# Edits to an antibody Fv against an Imm33 domain protein

The target was the immunity protein Imm33 domain-containing protein from Actinomycetes.

Target sequence: MGTFDCIPRAGGCVVSKNVINGVAPVRWMVRHEPLNPMDNGWRVFSGIDTDEFIADPHNMAVVDYNTLCDIEPACIPVFALPAGSDIQLIIDDEGRRRWFDSNSGDELLF

Starting Fv, numbered sequentially along each chain: VH: QITLKESGPTLVKPTQTLTLTCTFSGFKLRYKGTAISWIRQPPGKALEWLALIEYDDDTENNPSLKSRLTVTKDTSKNQVVLTMTNMDPVDTATYYCARRRPFIGFKYWGQGTLVTVSS VL: DIQMTQSPSSLSTSVGDRVTITCRASQGIYLGLAWYQQKPGKAPKLLIYEVAYLQSGVASRFSGSGSGTDFTFTISSLQPEDVATYFCQQRYSSPPTFGQGTKLEIK

Predicted structure:
């Protein structure tokens, strides 16, 4: 997966350091309107991130989206979802990745 | 579309127990981070957060209200129920339910219901 | 509990004017702050979250700034439909707490 950029010019996103440092996997992500041209709007969280953790910018990292995809390849197919998206990543006992819309509860199929 | 609506009595006598129901649609209360909160606003005063219930039945109550609050849910009916014991005239307020998402906060609110506590 | 103190408590100004409302937290809350608009008889409407992120569908004349304990909400050019009460809210520490509000009117 990491032998080339899976998504050319994907831009930067903000990712929990719990994800970056391997403490916990990606659990949910939201897409905000981009704050600047380099920002793709994605904000990515682990399942152990509290409101207190998220509010402190020292606990978050700005990374290229392809760096996130190297850590969690399931982030590749969701990249193009529009601003306003709020999605859940469920990893089952066998390691299978499935995405769900946080609002409707519907599974997203790619 | 996401909606929430509060229902229950509008008049309660002092010492009685208030029971309010939040009925929601357009989302499911089953994924990490999604919670229903109860928030009240006395006439002309600031909003006060009361309690929440998470998708996994984890709950949290405002410590200032001690054990007066109980929040339960019935996911088959898309309902969350607030129970507040020993009502007093100072508890007169508009009561809201609102959907909490981490990071974003309280984007979706019910219309609110005014509960008056008087003899 | 973290106390949120707003200033001013009320403000009357003219269409087209710049409006500034401040909010102070009793302790550091990093970026855990939101701003709401509330019109009479209505639920609060979220305008800004995480200090500066404008909610989808909210007019670009609204903005927020600040960090730590001191936060500012700005309307760059006041419009008639902006008559409302505005609240800050911290969500860094439980229980989340709200400012007392600033009532904005047009003279």
């Amino acid at each position: 997966m990491g032998t080339f950029d899976c998504i050319p010019r994907a831009g930067g996103c903000v990712v929990s350091k719990n994800v970056i440092n391997g403490v916990a996997p990606v659990r949910w992500m939201v897409r905000h309107e981009p704050l600047n041209p380099m920002d793709n709007g994605w904000r990515v969280f682990s399942g152990i991130d509290t409101d207190e953790f998220i509010a402190d910018p020292h606990n978050m990292a700005v990374v290229d989206y392809n760096t996130l995809c190297d850590i969690e390849p399931a982030c590749i197919p969701v990249f193009a979802l529009p601003a306003g998206s709020d999605i859940q990543l469920i990893i089952d006992d066998e390691g299978r990745r499935r995405w769900f819309d946080s609002n409707s509860g519907d599974e997203l199929l790619f | 579309q996401i909606t929430l609506k509060e229902s229950g009595p509008t008049l309660v006598k002092p010492t009685q127990t208030l029971t309010l129901t939040c009925t929601f649609s357009g989302f499911k209360l089953r994924y990490k981070g999604t919670a229903i909160s109860w928030i009240r606003q006395p006439p002309g005063k600031a909003l006060e957060w009361l309690a929440l219930i998470e998708y996994d039945d984890d709950t949290e109550n405002n410590p200032s209200l001690k054990s007066r609050l109980t929040v339960t849910k019935d996911t088959s009916k898309n309902q969350v129920v607030l129970t507040m014991t020993n009502m007093d005239p100072v508890d007169t307020a508009t009561y809201y339910c609102a959907r909490r998402r981490p990071f974003i906060g309280f984007k979706y609110w019910g219309q609110g219901t005014l509960v008056t506590v008087s003899s | 509990d973290i106390q949120m103190t707003q200033s001013p408590s009320s403000l009357s100004t003219s269409v087209g004017d710049r409006v500034t409302i401040t909010c102070r937290a009793s302790q550091g809350i990093y970026l855990g702050l939101a701003w709401y608009q509330q019109k009479p008889g209505k639920a609060p409407k979220l305008l800004i979250y995480e200090v500066a992120y404008l909610q989808s569908g909210v007019a670009s004349r609204f903005s927020g700034s600040g960090s730590g304990t001191d936060f500012t909400f700005t309307i760059s050019s006041l419009q008639p439909e902006d008559v409302a009460t505005y609240f800050c809210q911290q969500r860094y520490s439980s229980p989340p707490t709200f400012g007392q509000g600033t009532k904005l009117e047009i003279k």

No measurements entered this work; every structure and outcome was predicted.

## The heavy-chain loops and the light-chain framework

In trial 1, our calculations indicated that I to H at heavy-chain position 104 strongly disfavored complex formation. This CDR-H3 isoleucine had only grazed target V30 and D86, yet with histidine the Fv could not be placed reliably. Such slight contacts did not explain so large an effect, although a nonpolar residue may have helped shape the loop.

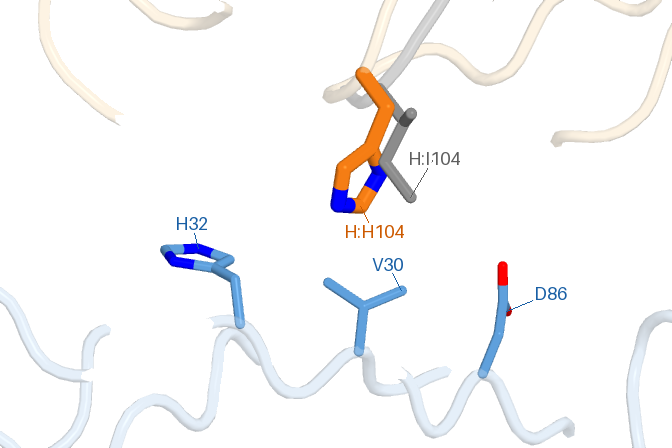
I to H at heavy-chain position 104 beside target V30, H32 and D86, with the old side chain gray, the new one orange and target residues blue. Only one of the repeated predictions is pictured each time, with dashes for its possible hydrogen bonds; only those that persist from model to model count as bonds in the text.

Trial 2 combined Y to V at heavy-chain position 31 with F to Q at heavy-chain position 103, and the predicted outcome was a less stable complex. In CDR-H1, Y31 had rested against target Q88, F100 and G105 and hydrogen-bonded to the G105 backbone; valine reached only Q88 and S102. In CDR-H3, F103 had lain among target W28, V30, R43, F45 and I54, and glutamine lost W28 and V30. Both edits removed an aromatic ring from the interface, so either could have been responsible.

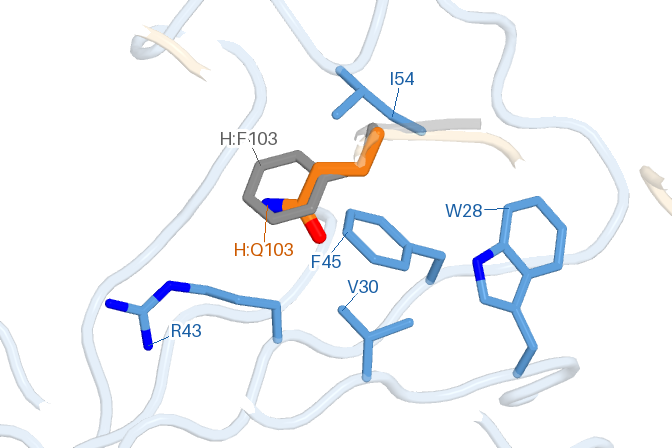
F to Q at heavy-chain position 103, with target W28, V30, R43, F45 and I54.

With the best design so far as the baseline, Y to G at light-chain position 49 lowered predicted affinity in trial 3. This framework tyrosine had brushed target H32, whereas glycine made no lasting contact. Removing the ring may also have deprived neighboring binder loops of support.

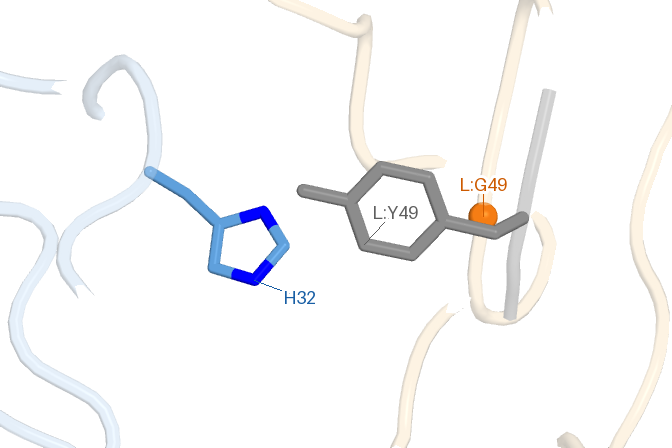
Y to G at light-chain position 49, with target H32.

Trial 4 assessed Y to L at heavy-chain position 31 together with F to K at heavy-chain position 103, and the computed verdict was a loss. Leucine kept target Q88 and F100 but gave up G105 and its hydrogen bond. Lysine lost target W28 and I54 and brought a positive charge near R43, probably a poor match for this largely nonpolar patch. Elsewhere, heavy-chain F27 left target N103, and light-chain Y53 lost its hydrogen bond to target R43.

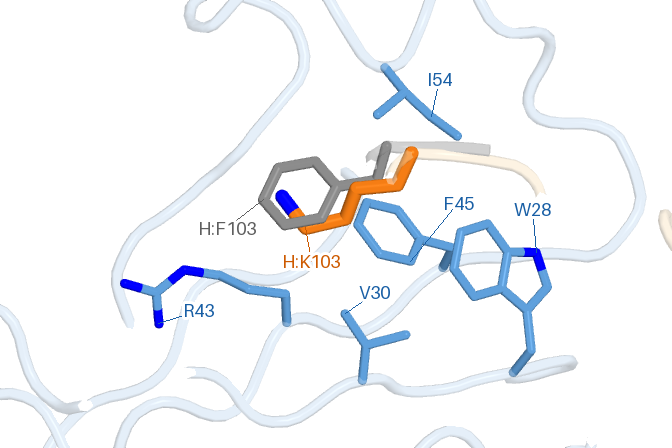
F to K at heavy-chain position 103, with target W28, V30, R43, F45 and I54.

The trial 5 variant, P to S at heavy-chain position 102, was predicted to be roughly affinity-preserving. Serine retained proline's contact with target W28 and added a hydrogen bond to target D51, while heavy-chain R101 also reached W28. The new bond may merely have repaid the cost of displacing water from the polar groups. The edit was not kept.

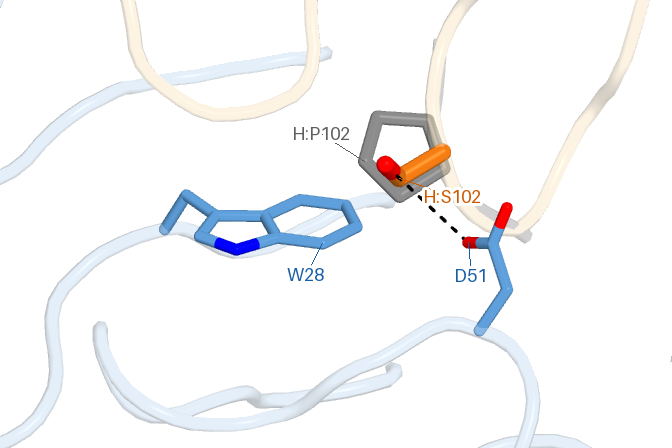
P to S at heavy-chain position 102, with target W28 and D51.

## The light-chain loops and CDR-H1

In trial 6, calculations indicated that L to Y at light-chain position 31 was about neutral toward complex formation. Both residues touched target P57 and formed a backbone-to-backbone hydrogen bond with target A55. That bond involves no side chain, which may explain the tolerance. Leucine was retained.

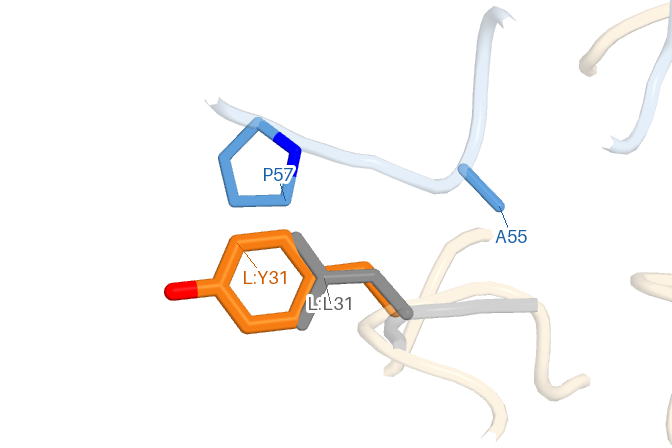
L to Y at light-chain position 31, with target A55 and P57.

Trial 7 paired L to V at light-chain position 31 with G to I at light-chain position 32, and the modelled outcome was a greatly destabilized complex. The glycine had lain just within reach of target A55, and the variant gave no trustworthy binding arrangement. Adjacent beta-branched residues might have distorted CDR-L1, or isoleucine might not have fitted in glycine's place; the edits were not tested separately.

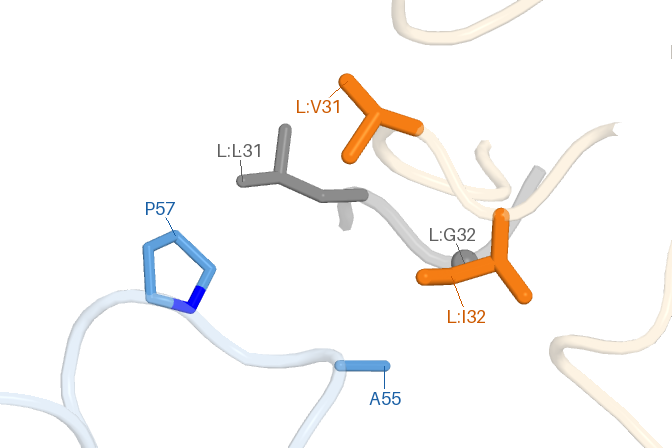
L to V at light-chain position 31 and G to I at light-chain position 32, with target A55 and P57.

In trial 8, K to V at heavy-chain position 32 and Y to I at light-chain position 53 together raised predicted affinity above the best design so far. Valine stayed against target R27 and G47 but lacked lysine's hydrogen bond to the G47 backbone. Isoleucine kept target H32 and L35 without tyrosine's bond to R43. Heavy-chain F103 gained a backbone hydrogen bond to target D51, while heavy-chain Y31 lost its bond to target G105 and reached S102. Removing a positive charge beside target R27 may have helped, but neither edit could be credited alone. Both were carried forward.

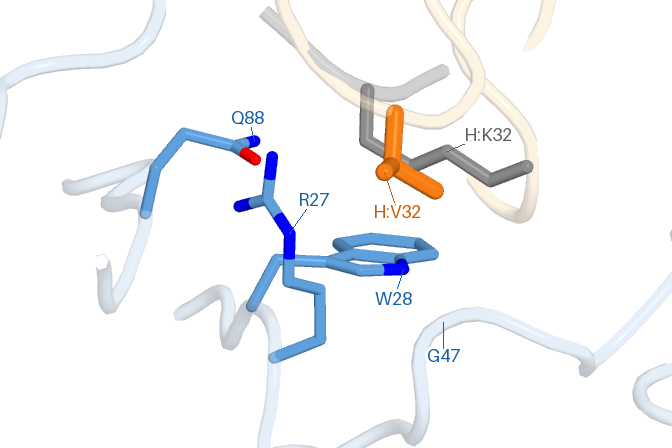
K to V at heavy-chain position 32, with target R27, W28, G47 and Q88.

Trial 9 evaluated Y to H at light-chain position 92 and returned a predicted loss. The CDR-L3 tyrosine had leaned on E52 and A55 in a target helix. Histidine only skimmed them, suggesting that its smaller, more polar ring covered this surface less well.

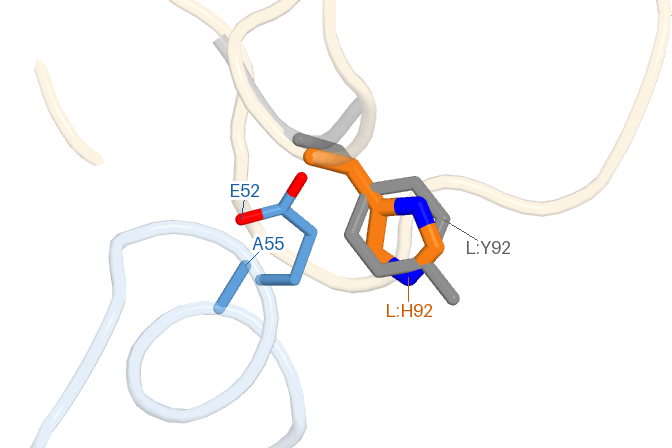
Y to H at light-chain position 92, with target E52 and A55.

## CDR-H3 and the surrounding loops

The trial 10 variant, P to L at heavy-chain position 102, was classed by the calculations as affinity-enhancing. Leucine kept target W28 and extended to D51. Heavy-chain V32 and R101 also met target W28, and the V32 backbone hydrogen-bonded to target Q88. Since serine had made little difference here, added nonpolar bulk seemed a likelier cause than removal of proline. The edit was carried forward.

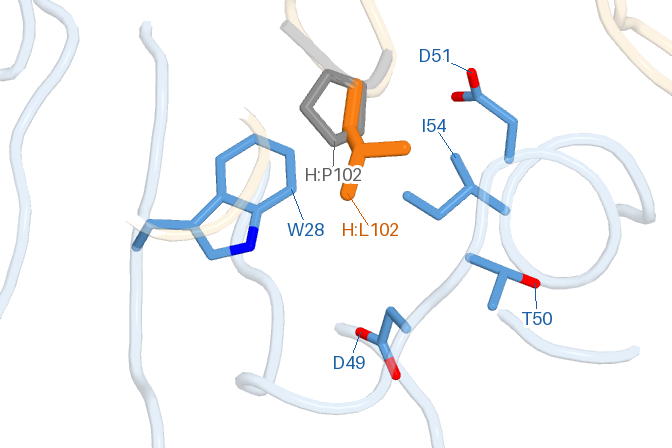
P to L at heavy-chain position 102, with target W28, D49, T50, D51 and I54.

For trial 11, our calculations indicated that F to L at heavy-chain position 103, combined with Y to L at light-chain position 92, disfavored complex formation. Heavy-chain L103 retained target F45, I54 and the backbone bond to D51, but lost W28, V30 and R43. Light-chain L92 kept target E52 and lost A55. Leucine apparently lacked the reach of the aromatic rings, although the cost could not be divided between the sites.

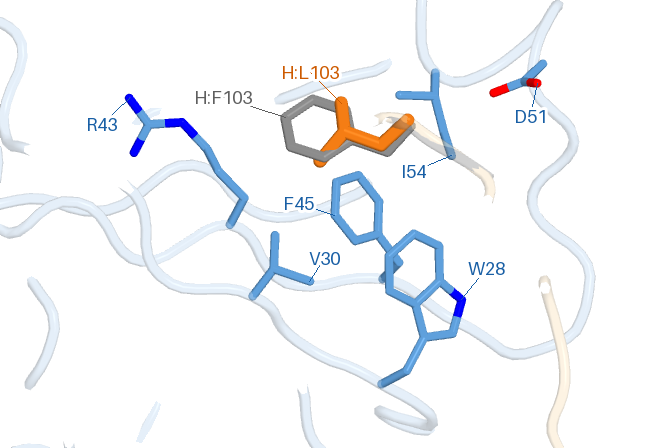
F to L at heavy-chain position 103, with target W28, V30, R43, F45, D51 and I54.

In trial 12, the predicted outcome of Y to K at heavy-chain position 31 was a destabilized complex. Tyrosine had spanned target Q88, F100, S102 and G105, whereas lysine met only Q88. This isolated edit suggested that the surface preferred a broad ring, consistent with the earlier variants carrying valine or leucine here.

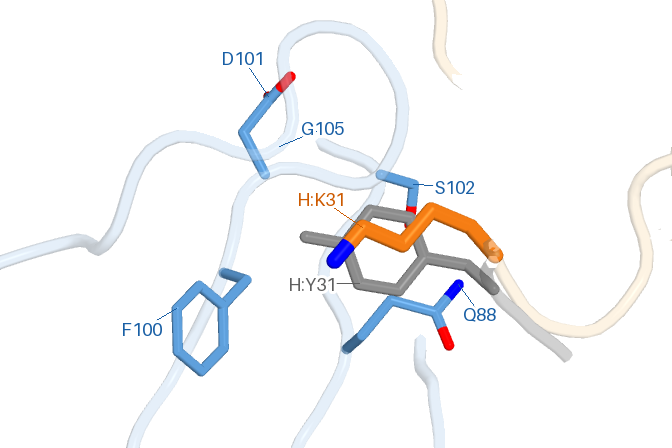
Y to K at heavy-chain position 31, with target Q88, F100, D101, S102 and G105.

In trial 13, Y to W at light-chain position 30 kept predicted affinity near that of the best design so far. Tryptophan covered target A55, D56 and P57, as tyrosine had, and added H58. Light-chain R91 also gained a hydrogen bond to the target D51 backbone. These additions brought no evident benefit, and tyrosine was retained.

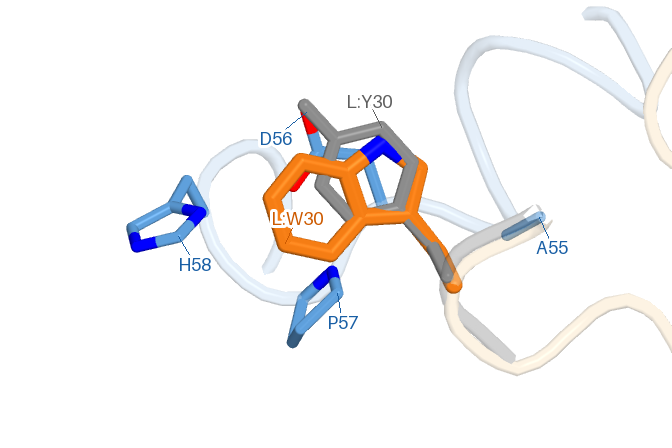
Y to W at light-chain position 30, with target A55, D56, P57 and H58.

Trial 14 assessed R to I at heavy-chain position 101 with F to I at heavy-chain position 103, and the computed verdict was a large loss. Replacing arginine removed its salt bridge to target D86 and its contact with W28. Heavy-chain I103 held only target F45 and I54, without the backbone bond to D51, and light-chain R91 no longer lay against target D51. Losing a charge pair and aromatic coverage together plausibly accounted for the severity.

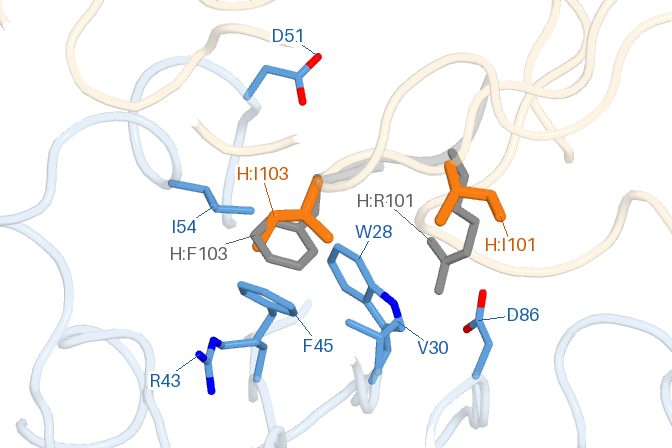
R to I at heavy-chain position 101 and F to I at heavy-chain position 103, with target W28, V30, R43, F45, D51, I54 and D86.

The trial 15 variant, T to I at heavy-chain position 34, was predicted to be affinity-enhancing. Threonine had made no persistent target contact, whereas isoleucine settled against target S102, although heavy-chain V32 lost touch with target W28. The longer nonpolar side chain probably filled a gap beside the target loop. The edit was kept.

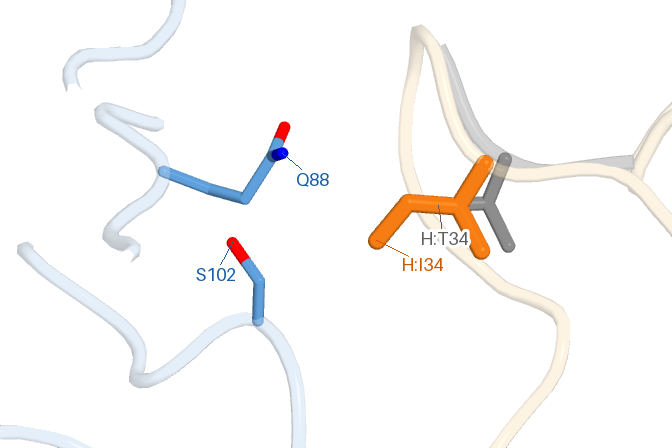
T to I at heavy-chain position 34, with target Q88 and S102.

## The whole interface

The best design overall came from trial 15. It carried K to V at position 32, T to I at position 34 and P to L at position 102 in the heavy chain, plus Y to I at light-chain position 53. Its predicted binding was far better than that of the starting Fv, and its interface was modelled with confidence.

Final sequence: VH: QITLKESGPTLVKPTQTLTLTCTFSGFKLRYVGIAISWIRQPPGKALEWLALIEYDDDTENNPSLKSRLTVTKDTSKNQVVLTMTNMDPVDTATYYCARRRLFIGFKYWGQGTLVTVSS VL: DIQMTQSPSSLSTSVGDRVTITCRASQGIYLGLAWYQQKPGKAPKLLIYEVAILQSGVASRFSGSGSGTDFTFTISSLQPEDVATYFCQQRYSSPPTFGQGTKLEIK

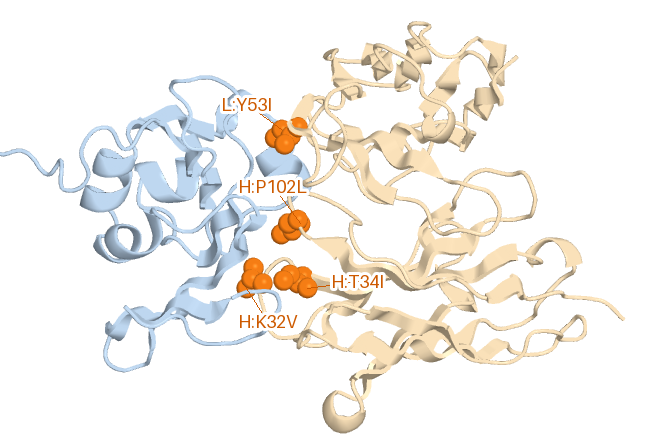
The whole final complex, with the target pale blue, the binder pale orange and side chains that differ from the start as orange spheres.

The predictions favored an interface built on aromatic side chains: heavy-chain F103 against target W28, V30, R43, F45 and I54, heavy-chain Y31 across target Q88 and F100, and light-chain Y92 on target E52 and A55. Around these, they favored aliphatic bulk at heavy-chain positions 102 and 34 and, as a pair, heavy-chain V32 with light-chain I53. Arginines complemented the acidic residues, with heavy-chain R101 bridging to target D86 and light-chain R91 to target D51. The evidence for heavy-chain F103 and R101 came only from combined edits, and light-chain R91 was never varied.

Larger rings at light-chain positions 30 and 31 were tolerated without predicted benefit. The predictions argued against smaller or charged replacements for the main aromatic residues, histidine at heavy-chain position 104, glycine at light-chain position 49, and valine with isoleucine at light-chain positions 31 and 32. They thus favored caution even at residues that scarcely met the target.